A helical minibinder on a Cro/Cl family transcriptional regulator

The target is a Cro/Cl family transcriptional regulator from Microbacterium sp., possibly only one domain of it. The binder is a minibinder of 85 residues. Structures and outcomes alike are computed, by a model that judges predicted interfaces, and nothing here is measured.

Target sequence: MADVLSVSEARSNLTRLIKELQKEGGEDVIIGSHRTPQAILAPYSSRQGARVVSLRRLRELRGPIERLAWASHLADVRVYGSVARGQEAEGSDVDILVTPTDRATLFDVAQFELDLEAVLGVPVSVASTGALDPARDAGILAEAIAL
Starting binder sequence: SELRRKLRELLLKVFRKYFSERFAEKIVRVFERYLETRIEKSRGEDYEYIFRAYLNGKYKYYKLTVTKDGEVRIRRIKEEEVKRR

Folding the sequences together gives this model.
């Protein structure tokens, strides 16, 4: 069992702790008070499933993802592409489809992409239904799966 | 493609003045994806796209023009010009 660091100890050593987390074999840091675990400091990549995100992972994060979409004036979050087909691999983008509301702008889509990349730790490409051509992009619409 | 490169260059020139490099590149890629489908639908006719952005505390309006010959231009326009259309 790893030691439980106080908040003060974690704060005082934060840079060193982050560097140690990046080393091969580095362990998560447990932070808390009175030896009670309250938080974990972990490498960003280990929390995101290290370069691969599955449909199951997206659904576990549905609530946060939908709130980020709402904040960007976007609705109906769906996944398509390799993740929707269960064929995701290291290096794959996560392909997301959204429906813009009347207030949405292309800047909102860009912000949502950045937000999702931060949460998921992998590249994300967001398409809006307003940008699709029903004839050309029928495959995207057919394979898209709601979260 | 040559059109995609021209769009990227012009849009980055505009957006880099207001946003971080990372955000500007992300916005440009979003614009590229959106405009590419619209330009394809115009099928060899001139294409105009008017958009607004909230920059430095106010809305600024821009008109992007792609001619049928593949020339790409972007210029700032006044709000009055948008309403007359």
């Amino acid at each position: 069992m790893a030691d439980v660091l106080s908040v003060s100890e974690a704060r005082s050593n934060l840079t060193r702790l982050i560097k140690e987390l990046q080393k091969e074999g580095g362990e998560d840091v447990i932070i808390g008070s009175h030896r009670t675990p309250q938080a974990i400091l972990a490498p960003y990549s280990s929390r995101q499933g290290a370069r691969v995100v599955s449909l199951r992972r997206l659904r576990e994060l549905r609530g946060p993802i939908e709130r980020l979409a709402w904040a960007s004036h976007l609705a109906d979050v769906r996944v398509y592409g390799s993740v929707a087909r269960g064929q995701e691999a290291e290096g794959s983008d996560v392909d997301i489809l959204v429906t813009p509301t009347d207030r949405a702008t292309l800047f909102d889509v860009a912000q949502f992409e950045l937000d999702l990349e931060a949460v998921l730790g992998v590249p994300v490409s967001v398409a809006s239904t307003g940008a699709l051509d029903p004839a050309r992009d029928a495959g995207i619409l057919a394979e898209a799966i709601a979260l | 493609s040559e059109l995609r490169r021209k769009l990227r260059e012009l849009l980055l020139k505009v957006f880099r003045k207001y946003f971080s490099e990372r955000f500007a590149e992300k916005i440009v890629r979003v614009f590229e994806r959106y405009l590419e489908t619209r330009i394809e639908k115009s099928r060899g006719e001139d294409y105009e796209y008017i958009f607004r952005a909230y920059l430095n505390g106010k809305y600024k309006y821009y008109k992007l023009t792609v001619t049928k010959d593949g020339e790409v231009r972007i210029r700032r326009i006044k709000e009055e010009e948008v309403k007359r259309r």

How does the starting design sit? Mostly through its second helix, which is modelled against a target helix running from Leu106 to Glu117. The binder's Phe23, Ile27, Val30 and Phe31 cover the target's Phe107, Ala110 and Leu114 and their neighbors. Around them, the binder's Arg22, Lys26 and Arg33 pair with the target's Glu113 and Glu117. Further along, Tyr34 rests on the target's Leu106 and Ala131, and Thr37 on its Arg136. Phe15 and Phe19, outside this helix, both reach Phe107. Each step below mutates the parent, the best design so far, and a variant replaces the parent only if it is predicted to do better.

1. True or false: Phe23Met/Lys26Asn/Glu40Tyr would cost the binder some of its binding to the target. True; a large loss is predicted, and the parent stays. In the parent, Phe23 covers the target's Ala110, Gln111 and Leu114, while Lys26 forms salt bridges with Glu113 and Glu117. Glu40 only grazes Arg136. With all three changed, the model no longer finds a dependable placement. One likely factor is that Asn26 has no charge to offer the two glutamates, though the mutations are not separated.

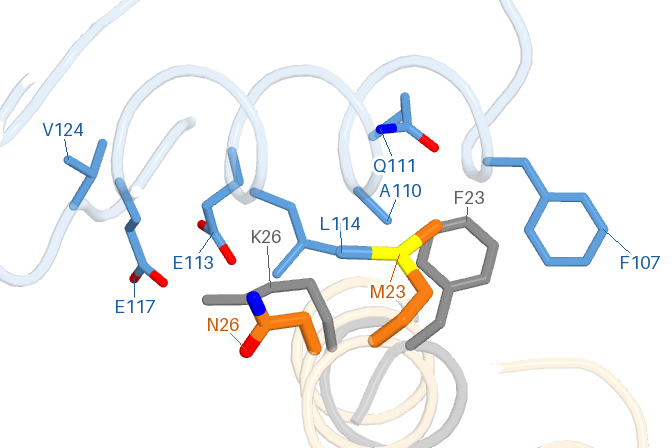
Close-up of Phe23Met and Lys26Asn near the target's Phe107, Ala110, Glu113, Leu114 and Glu117, with the old side chains gray, the new ones orange and the target's residues blue. Each close-up shows one of several predicted models, with close polar atoms joined by dashes; the description keeps to bonds found in a majority of the models.

2. True or false: the Arg33Ala/Tyr34Lys variant would outperform the parent in binding the target. False; it is predicted to fall far behind, and the parent is kept. Arg33 makes a salt bridge with the target's Glu113, and Tyr34 lies against Leu106 and Ala131. The variant has no reliable modelled pose. Ala33 gives up the positive charge and Lys34 puts a charge where an aromatic ring met nonpolar residues, so either mutation, or both, could plausibly be responsible.

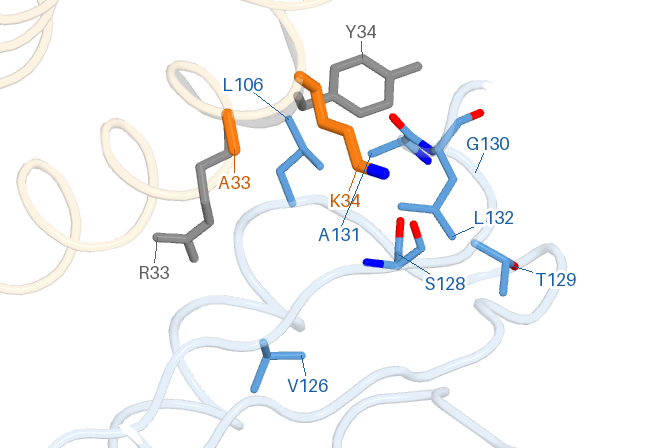
Close-up of Arg33Ala and Tyr34Lys, laid onto the earlier design's pose, near the target's Leu106, Val126, Gly130 and Ala131.

3. What is the expected binding outcome of Phe23Trp/Thr37Ile/Arg52Tyr? Probably much diminished binding, so the parent does not change. Phe23 again loses its place on Ala110, Gln111 and Leu114, Thr37 its contact with the target's Arg136, and Arg52 a slight touch on Phe107. No trustworthy pose replaces them. Tryptophan is aromatic too, but larger, and may be too bulky for this spot; the other two mutations could also contribute.

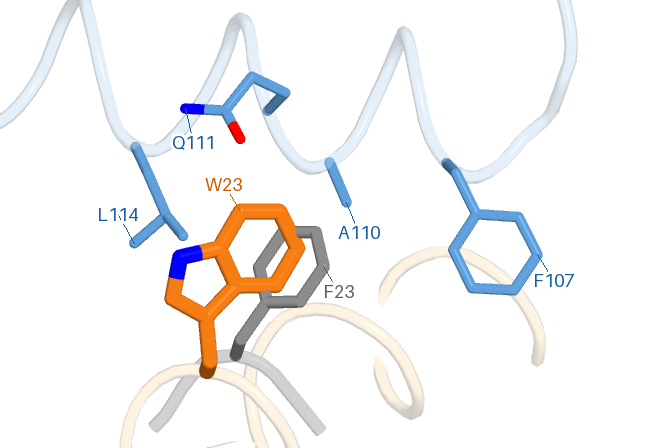
Close-up of Phe23Trp near the target's Phe107, Ala110, Gln111 and Leu114.

4. True or false: Phe19Tyr/Ile27Ala/Val82Ala would cost the binder some of its binding to the target. False; a large gain is predicted, and this variant becomes the parent. Tyr19 stays on the target's Phe107, as Phe19 did. Ala27 also keeps Phe107 but gives up Ala110, and residue 82 touches nothing steadily before or after. Elsewhere, the binder's Phe23 now reaches Phe107 as well, while Arg22 loses both Leu114 and its salt bridge with Glu117. Perhaps the smaller Ala27 leaves room for Phe23 to settle, but the three mutations arrive together.

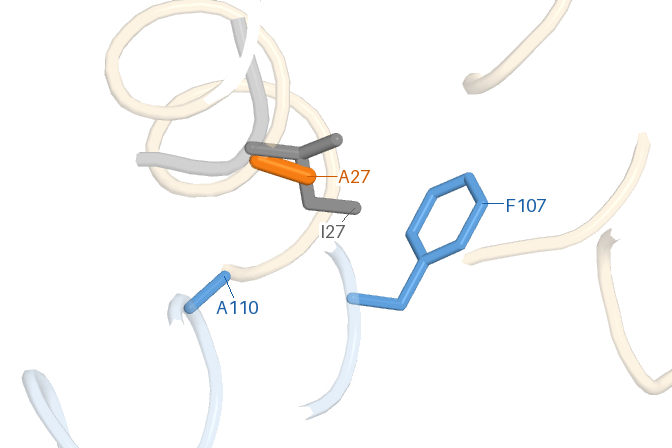
Close-up of Ile27Ala near the target's Phe107 and Ala110.

5. True or false: the Ala27Asp/Arg33Lys variant would outperform the parent in binding the target. False; it is predicted to do far worse, and the parent holds. Ala27 sits on the target's Phe107, and Arg33 bridges to Glu113. The variant leaves the model without a firm pose. Lys33 keeps the positive charge, so the new negative charge at 27, beside a nonpolar ring, is the more obvious suspect, though not a proven one.

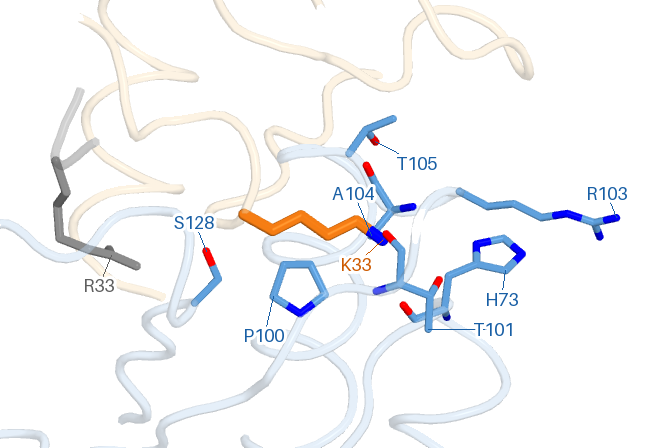
Close-up of Arg33Lys, laid onto the earlier design's pose, near the target's His73, Arg103, Ala104 and Ser128.

6. What is the expected binding outcome of Glu36Arg/Thr37Asn? Probably improved binding, and the variant is the new parent. Residue 36 has no steady contact with the target in either form. At 37, threonine's packing against the target's Arg136 gives way to a hydrogen bond from asparagine to that same arginine. The polar amide seems a good partner for a charged residue, although the share owed to Arg36 is unknown.

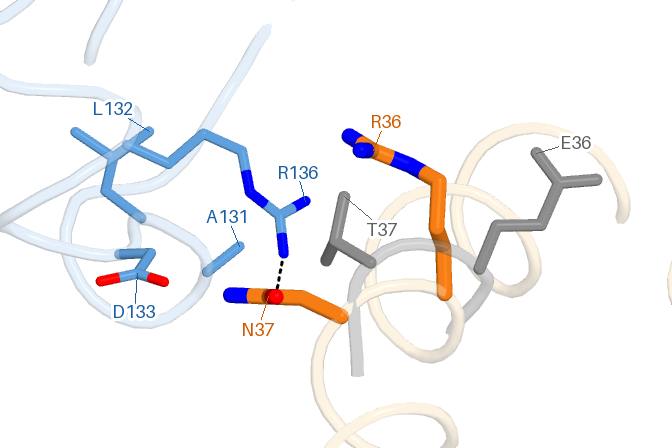
Close-up of Glu36Arg and Thr37Asn near the target's Ala131, Leu132, Asp133 and Arg136.

7. True or false: Phe23Ile/Val30Asp would cost the binder some of its binding to the target. True; the predicted loss is large, and the parent remains. Phe23 now covers Phe107, Ala110, Gln111 and Leu114, and Val30 lies on Leu106, Val109 and Ala110. With both replaced, no convincing pose emerges. A charged aspartate among such nonpolar target residues is probably unfavorable, and Ile23 also lacks the aromatic ring; the step cannot weigh one against the other.

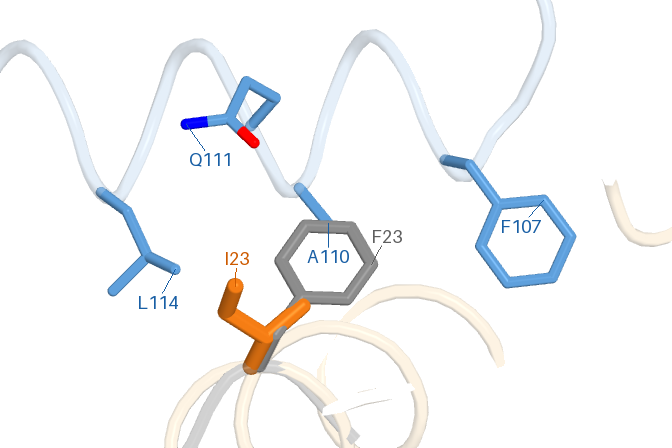
Close-up of Phe23Ile, laid onto the earlier design's pose, near the target's Phe107, Ala110, Gln111 and Leu114.

8. True or false: the Phe15Pro/Asn37Phe variant would outperform the parent in binding the target. False; it is expected to do far worse, and the parent carries on. Phe15, on the binder's first helix, packs against the target's Phe107, and Asn37 hydrogen-bonds to Arg136. Neither contact survives in a pose the model trusts. Proline tends to disrupt helices, which may matter at 15, while Phe37 cannot form the side-chain hydrogen bond that asparagine makes.

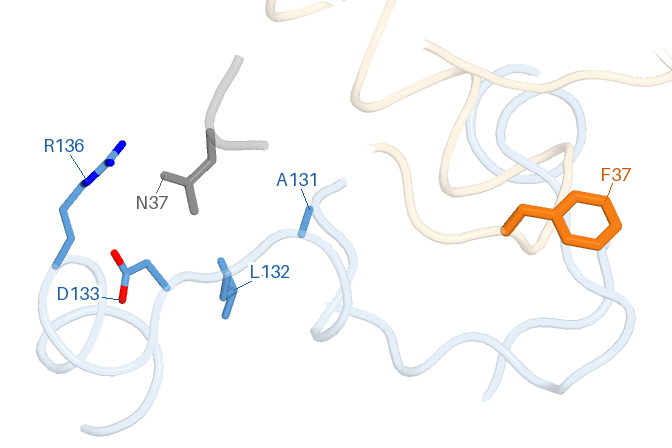
Close-up of Asn37Phe, laid onto the earlier design's pose, near the target's Ala131, Leu132, Asp133 and Arg136.

9. What is the expected binding outcome of Phe23Leu/Tyr34Ser/Lys41Leu? Probably much diminished binding, so the parent stands. This time a pose survives and the losses can be seen. Leu23 keeps Ala110 and Gln111 but drops Phe107 and Leu114. Ser34 merely brushes Ala131, where Tyr34 also covered Leu106. Leu41 makes only light contact with Asp133 and Arg136. Phe31 loses Phe107 and Arg38 its hydrogen bond to the backbone of Gly130; new contacts from Asn37 and Arg52 do not make up for this. The smaller side chains at 23 and 34 probably cover less of the target.

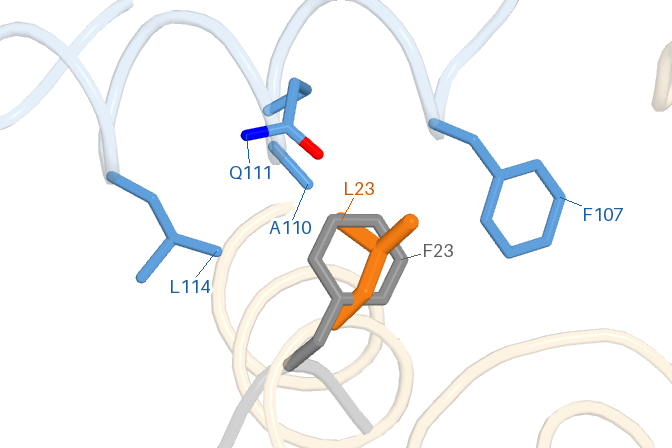
Close-up of Phe23Leu near the target's Phe107, Ala110, Gln111 and Leu114.

10. True or false: Phe15Val/Phe23Val/Ala27Met would cost the binder some of its binding to the target. True; binding is predicted to drop sharply, and the parent is unchanged. All three parent residues touch the target's Phe107, and Phe23 also covers Ala110, Gln111 and Leu114. The variant gets no clear pose. All the new side chains are nonpolar, so the trouble may lie in size: two smaller ones replace phenylalanines, and a larger one replaces alanine.

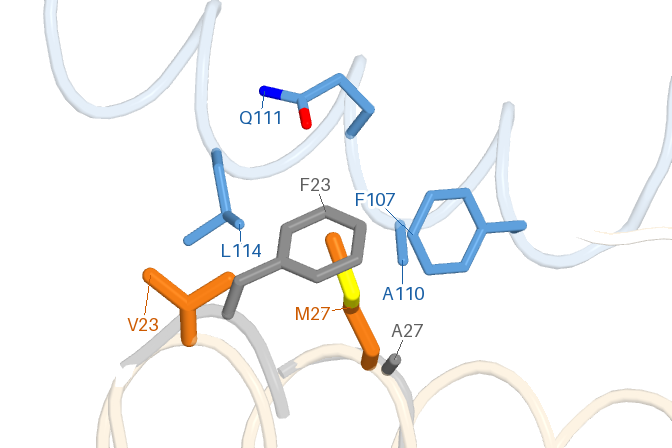
Close-up of Phe23Val and Ala27Met near the target's Phe107, Ala110, Gln111 and Leu114.

11. True or false: the Tyr19Arg/Phe31Lys/Lys41His variant would outperform the parent in binding the target. False; it is predicted to be far weaker, and the parent is retained. Tyr19 packs against Phe107, Phe31 against both Leu106 and Phe107, and Lys41 only skims Asp133. The model cannot place the variant with any assurance. Two positive charges now replace aromatic rings near nonpolar target residues, a likely but unseparated cause.

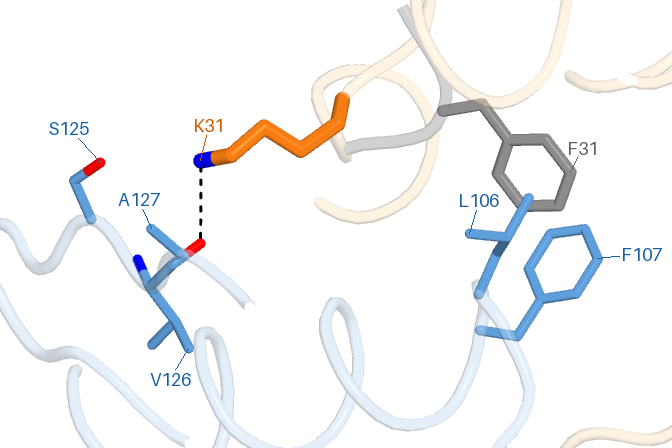
Close-up of Phe31Lys near the target's Leu106, Phe107, Ser125 and Val126.

12. What is the expected binding outcome of Asn37Gln/Glu40Phe/Tyr49Met? Probably much diminished binding; the parent is not replaced. In the parent, Asn37 hydrogen-bonds to the target's Arg136 and Glu40 forms a salt bridge with it. Gln37 and Phe40 hold nothing steadily. Met49 moves from Leu106 to Phe107, the whole binder shifts, and Arg38 loses the backbone of Gly130. Phe40 has no charge to pair with Arg136, which may explain part of the loss.

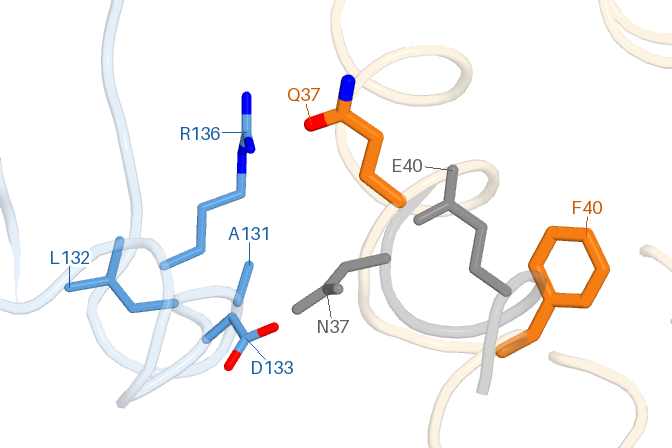
Close-up of Asn37Gln and Glu40Phe near the target's Ala131, Leu132, Asp133 and Arg136.

13. True or false: Tyr19Ile/Phe31Tyr would cost the binder some of its binding to the target. True; a large loss is predicted, and the parent stays in place. Yet Ile19 still packs against Phe107, and Tyr31 still covers Leu106 and Phe107. The contacts therefore do not explain the result. It is a useful warning that keeping the same neighbors does not guarantee an equally good interface.

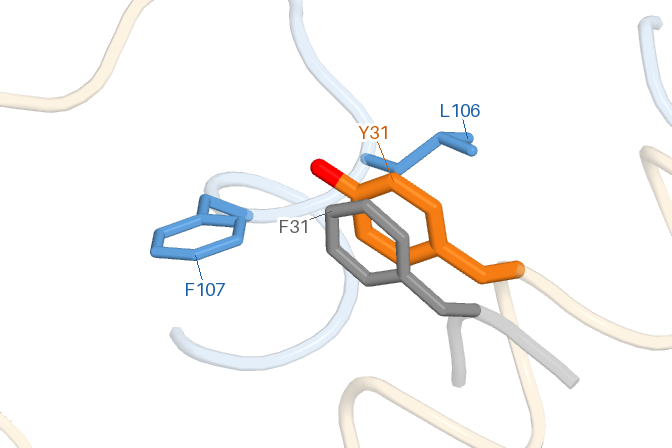
Close-up of Phe31Tyr near the target's Leu106 and Phe107.

14. True or false: the Lys13Glu/Arg36Glu/Arg38Lys variant would outperform the parent in binding the target. False; the two are predicted to tie, and the parent is kept. Residues 13 and 36 have no steady contact in either form. Lys38 keeps the hydrogen bond that Arg38 makes to the backbone of Gly130, which fits the even result, since both side chains are long and positively charged.

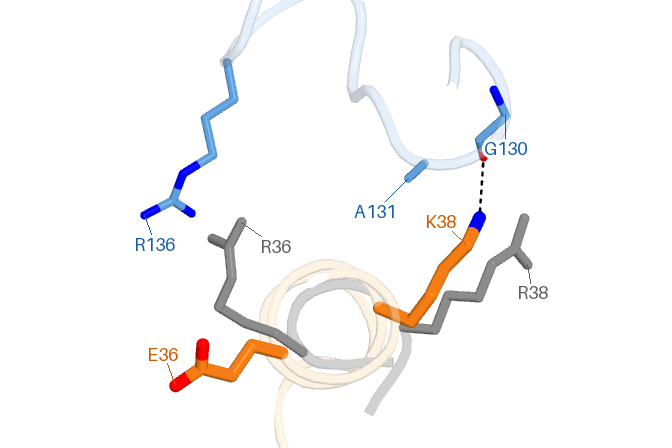
Close-up of Arg36Glu and Arg38Lys near the target's Gly130, Ala131 and Arg136.

15. What is the expected binding outcome of Phe23Tyr/Arg33Asp/Arg38Tyr? Probably much diminished binding, and the parent persists. Phe23 holds its four-residue patch, Arg33 pairs with Glu113 and hydrogen-bonds to the backbone of Val126, and Arg38 hydrogen-bonds to the backbone of Gly130. The variant yields no secure pose. Asp33 would set a negative charge near the negative Glu113, a probable source of repulsion, but Tyr23 and Tyr38 are not cleared.

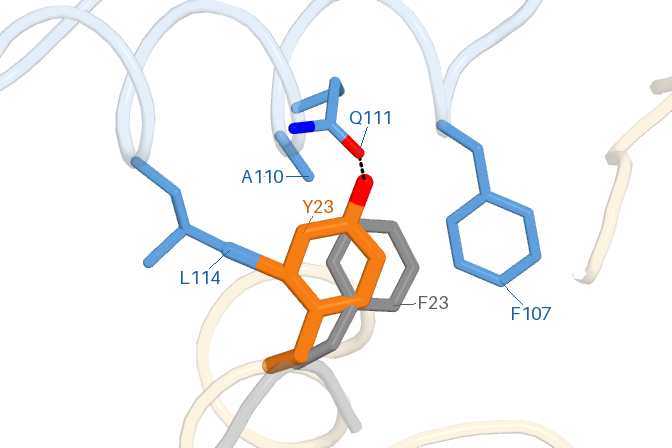
Close-up of Phe23Tyr near the target's Phe107, Ala110, Gln111 and Leu114.

16. True or false: Glu2Leu/Lys26Arg/Glu32Val would cost the binder some of its binding to the target. False; it is predicted to gain binding, and it becomes the parent. Arg26 keeps everything Lys26 had: packing on Ala110, Glu113 and Leu114, and salt bridges with Glu113 and Glu117. Residues 2 and 32 touch nothing steadily before or after. The positive charge at 26 is preserved, but the contacts do not show where the gain comes from.

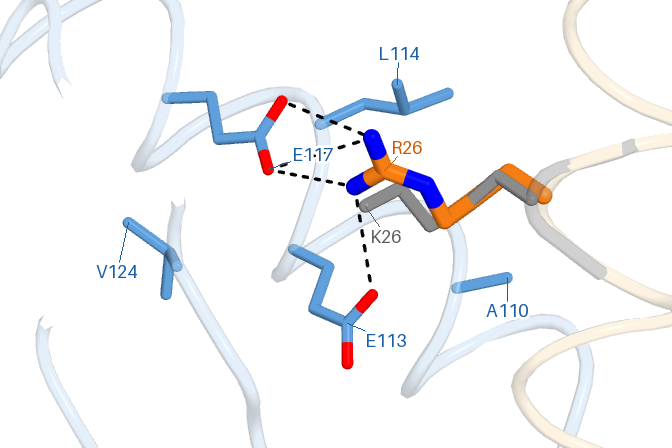
Close-up of Lys26Arg near the target's Ala110, Glu113, Leu114 and Glu117.

17. True or false: the Ser20Pro/Arg38Phe variant would outperform the parent in binding the target. False; it is predicted to underperform plainly, and the parent remains. Residue 20 has no steady contact either way. Arg38, which in this parent just touches Gly130, becomes a phenylalanine that packs on Ala131. A contact is gained while predicted binding falls, so the contacts leave the loss unexplained.

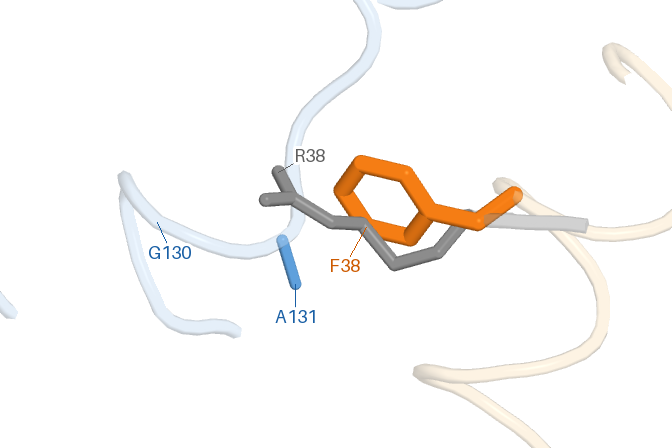
Close-up of Arg38Phe near the target's Gly130 and Ala131.

18. What is the expected binding outcome of Arg26Phe/Tyr34Met/Arg38Gln? Probably much diminished binding, so the parent keeps its place. Arg26 has its salt bridges with Glu113 and Glu117, Tyr34 its packing on Leu106 and Ala131, and Arg38 its faint touch on Gly130. The model offers no settled pose for the variant. Phe26 cannot answer the two negative charges, a reasonable partial explanation.

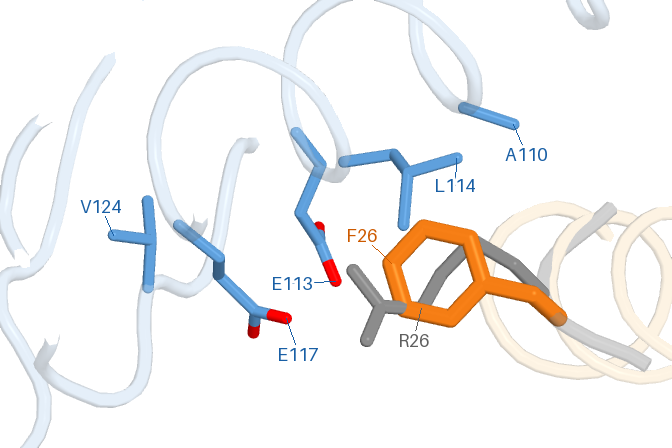
Close-up of Arg26Phe near the target's Ala110, Glu113, Leu114 and Glu117.

19. True or false: Ala27Glu/Glu40Gln would cost the binder some of its binding to the target. True; the predicted loss is large, and the parent is left as it was. Ala27 packs on Phe107, and Glu40 lightly touches Arg136. The variant has no pose worth relying on. Glu27 brings both bulk and charge to a place where a small nonpolar side chain sits, which probably hurts; the effect of Gln40 is not isolated.

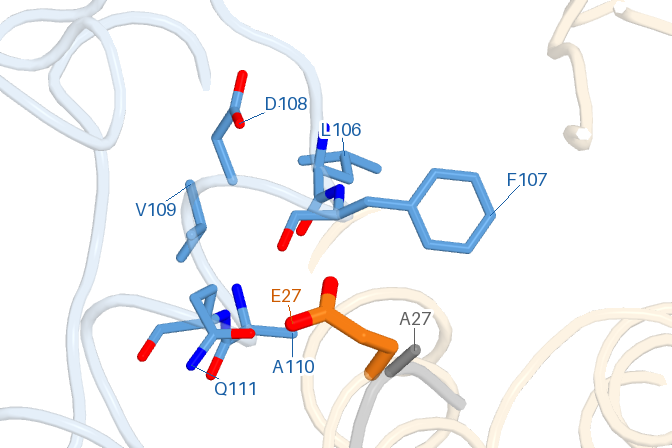
Close-up of Ala27Glu, laid onto the earlier design's pose, near the target's Leu106, Phe107, Ala110 and Gln111.

The best design overall is the variant from step 16, predicted to be far better than the starting one.

Final binder sequence: SLLRRKLRELLLKVFRKYYSERFAERAVRVFVRYLRNRIEKSRGEDYEYIFRAYLNGKYKYYKLTVTKDGEVRIRRIKEEEAKRR

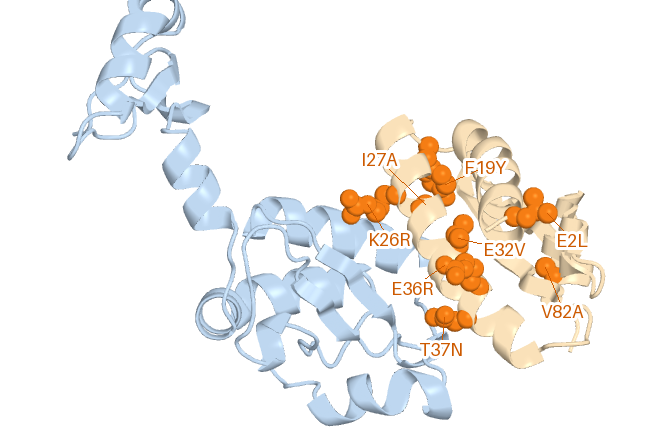
The whole final complex, with the target pale blue, the binder pale orange, and the side chains that differ from the start shown as orange spheres.

What, then, does this target want from a binder? The predictions favor a helix whose nonpolar face covers Leu106, Phe107, Ala110 and Leu114. Phenylalanine at binder position 23 looks central: methionine, tryptophan, isoleucine, leucine, valine and tyrosine all appear in much weaker variants, though always beside other mutations. Position 27 favors small, uncharged alanine over aspartate, glutamate or methionine. Phenylalanine at 15 and 31, tyrosine at 19 and 34, and valine at 30 belong to the same surface, where every charged replacement tried comes with a large predicted loss.

Around that surface, the predictions favor positive charge facing Glu113 and Glu117. Lysine or arginine serves at 26, while arginine is the safer choice at 33, since even the lysine variant does poorly alongside Ala27Asp. Near Arg136, asparagine at 37 and glutamate at 40 are favored, and at 38 arginine or lysine over the bulky or uncharged replacements tried. What to avoid is charge against the nonpolar patch, lost charge opposite the glutamates, and extra bulk at 27. Since most mutations come in groups, these remain leanings, and whether any of these designs binds is still unknown.